# Mutating a helical minibinder against an actinomycete monooxygenase

An arginine projects from a helix at the binding site of this actinomycete monooxygenase, offering a positive charge beside a surface rich in leucine and proline. The binder is an 81-residue miniprotein that meets this site with two helices. All structures and outcomes here come from computation, not measurement.

Target sequence: MWAVIGVWDIDADAIEPLRDQLTLMASSKIGLPGFVHGTWTRDGHMIQVYADEADARRYHQAMIDQGAVEPPGVRNVVWAVAEVGAESDASGWTDRAGQHHPPTTSPEPPG

Starting binder: GKTKEEKKKELEARKKRRKKQKKWIEKEVKKLAKQAEKLAKMDKDDPDYAVKSIPIDTMAKFLINLSKMIERDEKEDAKKQ

Here is the predicted structure of the unmutated complex.
């Protein structure tokens, strides 16, 4: 899997319109080729995961070709593609080889 | 409290910021129109179609929402005058 990573520096008075768009930004990506999942923070940061390198690089390059979305008060800091090393969620975790491991059924003792 | 001069200065700063935002929206609308024209000529089965069409639709909705926010804020400032 391959990630597209976006980080923006956003003035306090520019962030409200972005927050109103987070659901749209998240839901609109589901139709993209190879899209696996994405997370958008309320501070305007983003990670999107794609199944293949080509799909991740295609999205990354398309946003470069269309031009950065930098309304007044918004500046891009990071726009990058990186290979996913590992992932986890409530259903388990995925190792570096891409093998999924379910969560343990026995609770571990605290600390 | 703020003085009468501080409130006036803040109002003028908001008006200046909104003027910049409106100008940026006009520029972006023209870019979207050109991108939509190119998209209309693409094969819908082209792998580039989705990757270009989804950001165009997302950007159009963003510009509409930003325009509505600017209009709301202008009405609020007019009520205070």
């Amino acid at each position: 899997m391959w990630a597209v990573i976006g980080v923006w520096d956003i003035d306090a008075d520019a962030i409200e319109p972005l927050r109103d768009q987070l659901t749209l930004m998240a839901s609109s990506k589901i139709g993209l080729p190879g899209f696996v999942h994405g997370t958008w923070t309320r501070d305007g940061h983003m990670i999107q995961v794609y199944a293949d390198e080509a799909d991740a690089r295609r999205y990354h390059q398309a946003m470069i070709d269309q031009g950065a979305v930098e309304p007044p008060g918004v500046r891009n800091v990071v726009w990058a593609v990186a290979e996913v090393g590992a992932e986890s969620d409530a259903s388990g975790w995925t190792d570096r080889a891409g093998q999924h491991h379910p969560p343990t059924t026995s609770p571990e003792p605290p600390g | 409290g703020k003085t009468k001069e501080e409130k006036k200065k803040e109002l003028e700063a908001r008006k200046k910021r909104r003027k910049k935002q409106k100008k940026w929206i006009e520029k972006e609308v023209k870019k979207l129109a050109k991108q939509a024209e190119k998209l209309a000529k693409m094969d819908k089965d082209d792998p580039d179609y989705a990757v270009k069409s989804i950001p165009i639709d997302t950007m159009a909705k963003f510009l509409i929402n930003l325009s509505k926010m600017i209009e709301r804020d202008e009405k609020e400032d007019a009520k205070k005058q």

The binder's second helix makes most of the initial contacts, running from Asp48, paired with the target's Arg58, to Met69, which rests on the target's Pro17. From the first helix, Arg17 pairs with the target's Asp13, and Trp24 lies on the target's loop from Val69 to Pro72. Each mutant is built on the working design, the best so far, and compared with it.

1. Isoleucine in place of the binder's Gln35 is predicted to make it bind worse, and the starting sequence remains the working design. The glutamine, on the first helix, only grazes the target's Gln66, yet the mutant has no reliable pose. So light a contact hardly explains the loss, though a polar side chain may suit this spot.

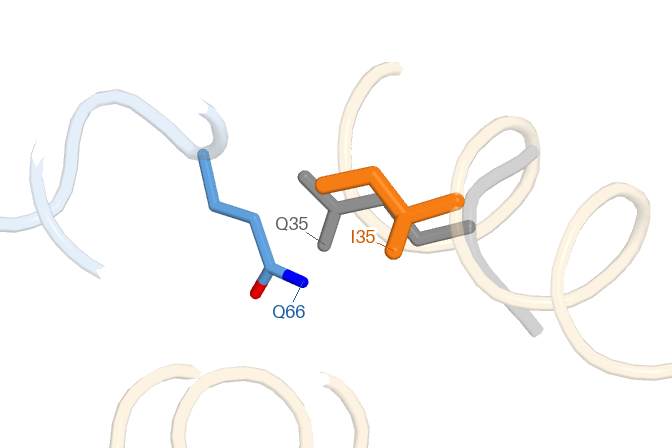
Isoleucine in place of binder Gln35, near target Gln66, with the old side chain gray, the new one orange and target residues blue. Only one of the repeated predictions is pictured each time, with dashes for its possible hydrogen bonds; the text follows the consensus of the predictions, so the two can differ.

2. With alanine in place of Thr58, the mutant is modelled as an equivalent binder and is not kept. This second-helix threonine lies against the target's Leu24 and hydrogen-bonds to its Ser28. Alanine gives up the bond and only brushes Leu24, which suggests the hydroxyl is dispensable when the replacement is small.

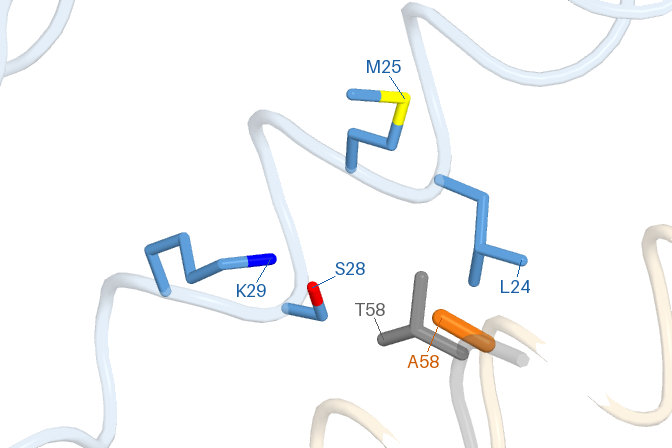
Alanine in place of binder Thr58, with target Leu24, Met25, Ser28 and Lys29.

3. The expected effect of tyrosine in place of Thr58 is weaker binding, so threonine stays. No credible complex emerges. The aromatic ring probably needs more room than the target's Leu24 and Ser28 leave it.

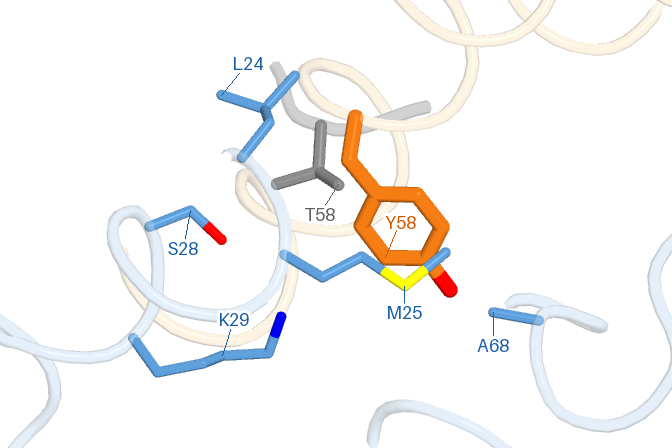
Tyrosine in place of binder Thr58, with target Leu24, Met25, Ser28, Lys29 and Ala68.

4. Serine in place of Pro47 is a probable wash in the prediction, and is set aside. Either residue, in the loop before the binder's second helix, makes only glancing contact with the target's Pro33 and Arg58. The proline's rigidity seems unnecessary here.

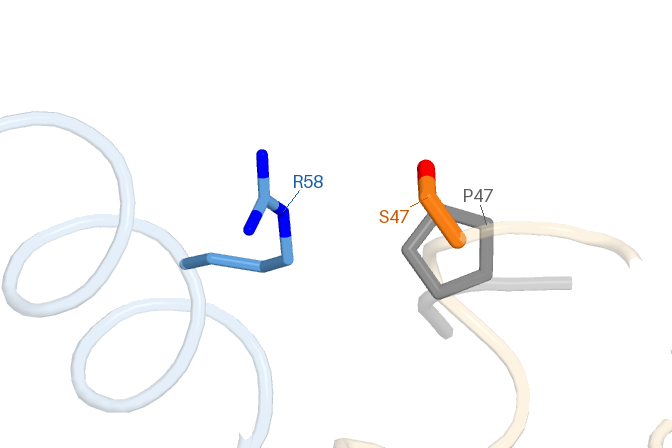
Serine in place of binder Pro47, beside target Arg58.

5. Valine in place of Thr58 seems to hurt predicted binding and is discarded. The mutant finds no dependable pose, although valine is nearly threonine's shape. Since alanine is tolerated, losing the bond to the target's Ser28 cannot be the whole reason. More likely, a methyl group sits badly where the hydroxyl used to meet the serine.

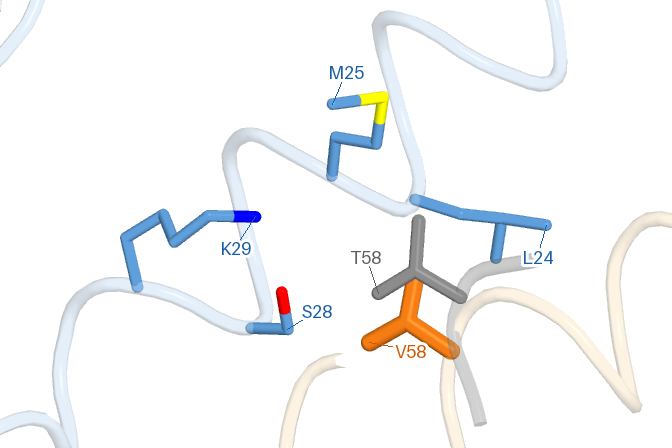
Valine in place of binder Thr58, with target Leu24, Met25, Ser28 and Lys29.

6. Tryptophan in place of Asp48 lowers the computed binding, and the aspartate is retained. At the start of the second helix, it forms a salt bridge with the target's Arg58, whereas the mutant cannot be placed with confidence. The lost charge, the added bulk or both could be responsible.

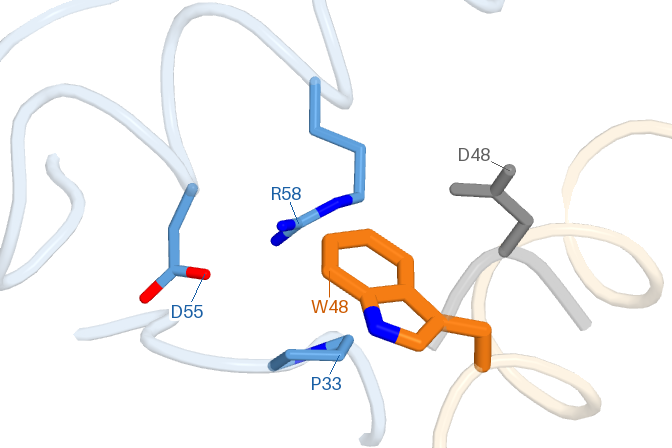
Tryptophan in place of binder Asp48, laid onto the earlier design's pose, with target Pro33, Asp55 and Arg58.

7. Tyrosine in place of Pro47 is predicted to leave the binder about as good as before, and is not adopted. The ring turns the loop's faint contacts with the target's Pro33 and Arg58 into real packing, and the tyrosine hydrogen-bonds to its Asp55. The backbone of the binder's Pro55 also gains a bond to the target's Gln66. These additions do not explain the flat result.

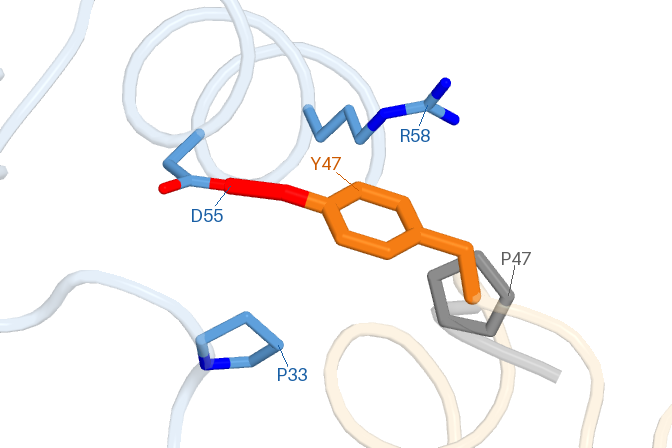
Tyrosine in place of binder Pro47, with target Pro33, Asp55 and Arg58.

8. The mutant with lysine in place of Arg72 behaves in the model much like the working design, which stands. Neither side chain, late in the second helix, holds a lasting contact with the target, and the charge is conserved. The backbone bond from the binder's Pro55 to the target's Gln66 appears again, without evident benefit.

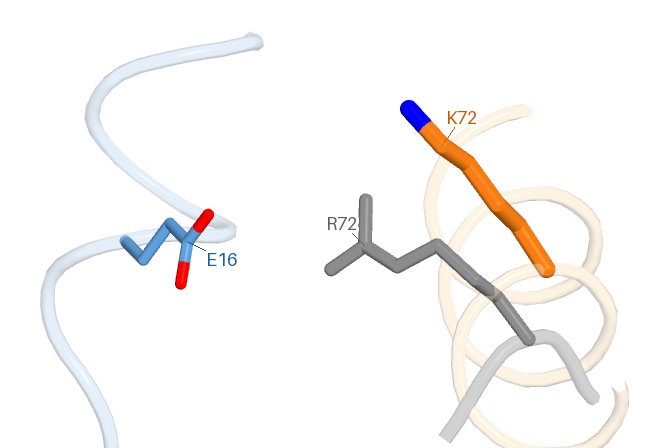
Lysine in place of binder Arg72, near target Glu16.

9. Glycine in place of Ala50 is expected to weaken binding, so it is dropped. The alanine's methyl rests on the target's Pro33, and without it the pose becomes uncertain. Glycine may both remove that contact and loosen the first turn of the second helix.

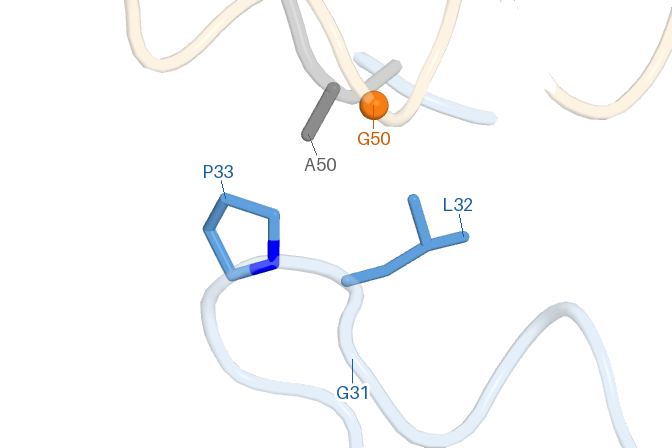
Glycine in place of binder Ala50, with target Gly31, Leu32 and Pro33.

10. Phenylalanine in place of Trp24 comes out as a likely draw for predicted binding, and tryptophan stays. The smaller ring still covers the target's Glu70, Pro71 and Pro72 but no longer reaches its Val69. Elsewhere, the binder's Ile54 leaves the target's Gly31, while its Pro55 gains the backbone bond to Gln66. Aromatic faces pack well on proline, and either ring apparently suffices.

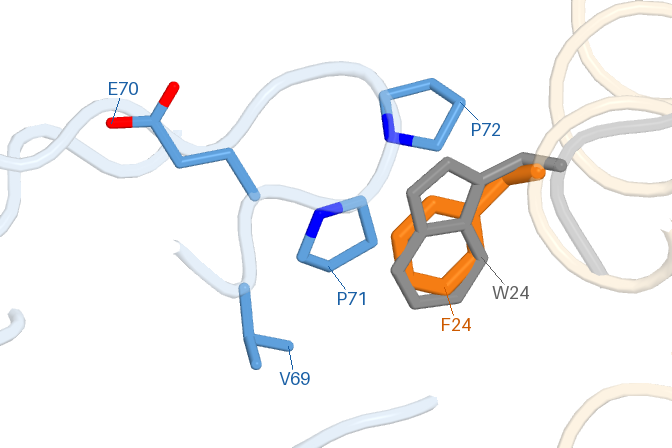
Phenylalanine in place of binder Trp24, against target Val69, Glu70, Pro71 and Pro72.

11. Isoleucine in place of Thr58 appears to harm binding in the prediction and is rejected. No convincing pose replaces the threonine's fit against the target's Leu24 and Ser28. As with valine, a branched hydrocarbon seems unwelcome beside the serine.

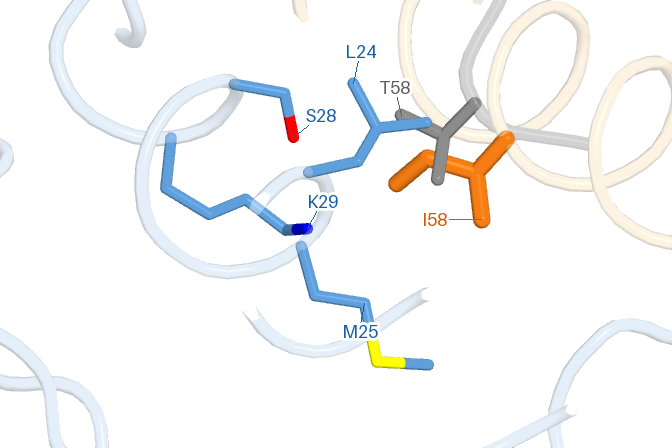
Isoleucine in place of binder Thr58, with target Leu24, Met25, Ser28 and Lys29.

12. Tryptophan in place of Met69 greatly improves the computed binding, and this mutant becomes the working design. Methionine touches just the target's Pro17, while the indole spreads over both Pro17 and Glu16. Further back along the second helix, the backbone of Phe62 gains a hydrogen bond to the target's Gln21. A broad, rigid ring plausibly seats this end of the helix better than a flexible chain does.

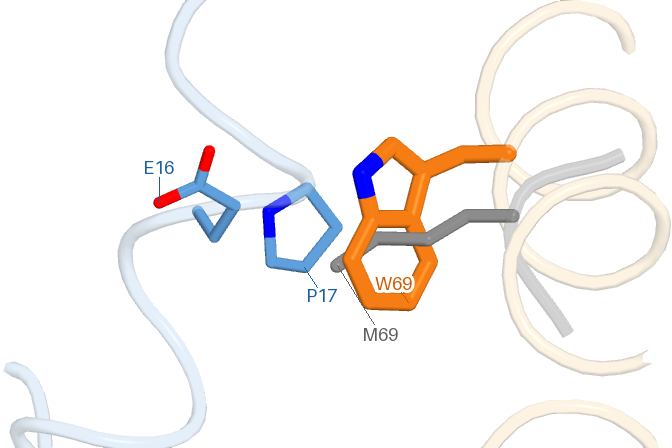
Tryptophan in place of binder Met69, against target Glu16 and Pro17.

13. Tyrosine in place of Ala50 is predicted to make the binder far worse, so the Trp69 design carries on unchanged. The alanine's contact with the target's Pro33 gives way to a complex with no trustworthy pose. Taken with the glycine mutant, this suggests a position that suits a small, helix-favoring side chain and lacks room for a ring.

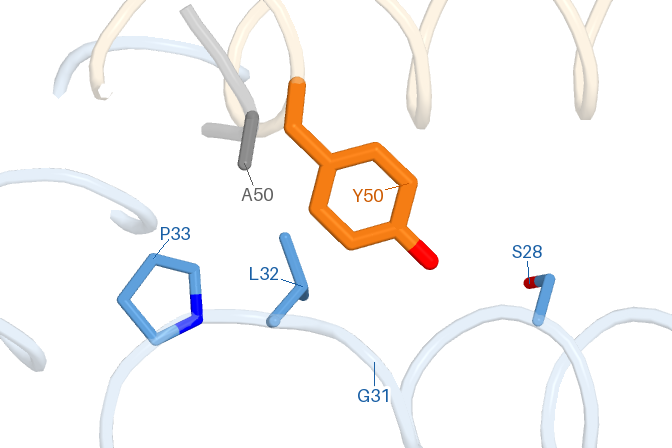
Tyrosine in place of binder Ala50, with target Ser28, Gly31, Leu32 and Pro33.

14. With aspartate in place of Thr58, the mutant is modelled as a severely compromised binder and goes no further. Threonine here sits against the target's Leu24 and Ser28, hydrogen-bonding to the latter, but aspartate yields no settled pose. Burying a charge beside leucine is probably costly. Across these mutants, the position seems to accept only a small, neutral side chain with no hydrocarbon in the hydroxyl's place.

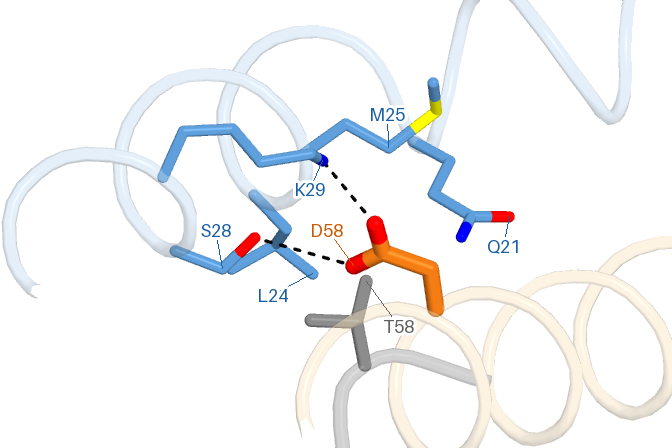
Aspartate in place of binder Thr58, with target Gln21, Leu24, Met25, Ser28 and Lys29.

15. Arginine in place of Lys31 is expected to leave binding neither stronger nor weaker, and lysine remains. From the first helix, the lysine skims the target's Gln66 and Gly67, whereas arginine hydrogen-bonds to the Gln66 backbone. If that bond is exposed, competition from water could cancel its value.

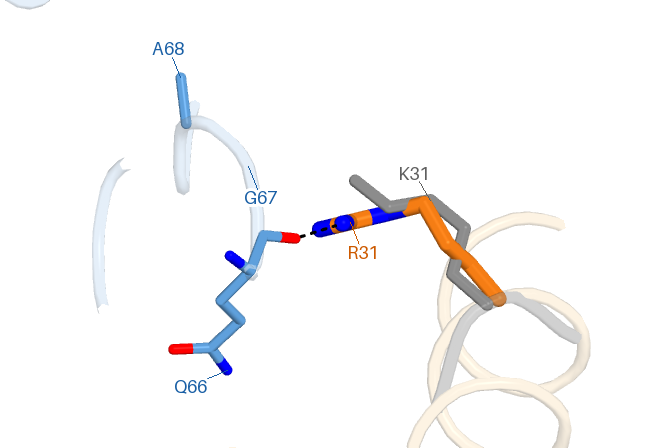
Arginine in place of binder Lys31, with target Gln66, Gly67 and Ala68.

16. Leucine in place of Pro55 is a predicted improvement and is carried forward alongside Trp69. The proline, within the second helix, contacts only the target's Met63. Leucine reaches Tyr59 and Ala62 as well, and its backbone hydrogen-bonds to the target's Gln66. Its neighbors rearrange: the binder's Pro47 settles on Arg58, Val51 moves from Tyr59 to Pro33, and Lys52 forms a salt bridge with Asp65. Meanwhile the binder's Ala50 loses the target's Pro33, and its Met59 loses Val69. Fuller hydrophobic packing and a more regular helix may both contribute, while the Gln66 bond has appeared before without helping.

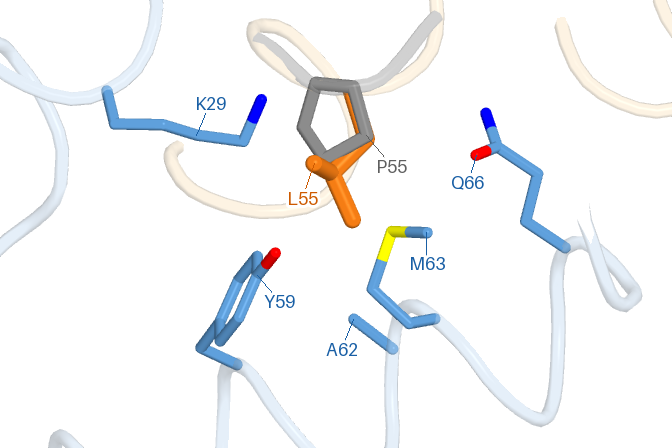
Leucine in place of binder Pro55, with target Lys29, Tyr59, Ala62, Met63 and Gln66.

The best design carries leucine in place of Pro55 and tryptophan in place of Met69. It is predicted to bind far better than the start, with a confidently modelled interface.

Final binder: GKTKEEKKKELEARKKRRKKQKKWIEKEVKKLAKQAEKLAKMDKDDPDYAVKSILIDTMAKFLINLSKWIERDEKEDAKKQ

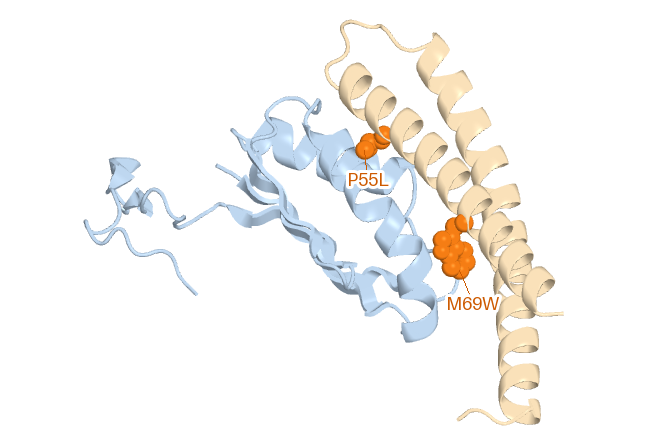
The final complex, with the target pale blue, the binder pale orange and the side chains that differ from the start as orange spheres.

For this target, the predictions favor broad nonpolar contacts along the binder's second helix: tryptophan at 69 over the target's Glu16 and Pro17, and leucine at 55 against its Tyr59, Ala62 and Met63. They also favor keeping an aromatic ring at binder position 24 on the target's Pro71 and Pro72, aspartate at 48 opposite its Arg58, and glutamine at 35 beside its Gln66. The binder's Arg17, Val51, Ile54, Lys61, Phe62 and Asn65 form much of the remaining interface, though none is tested by mutation.

Binder positions 50 and 58 fare best when small, with alanine at 50 and threonine or alanine at 58. The predictions argue against glycine or tyrosine at 50; bulk, branched hydrocarbons or a negative charge at 58; tryptophan at 48; and isoleucine at 35. The substitutions tried at 31, 47 and 72 make little computed difference, even when they add a hydrogen bond.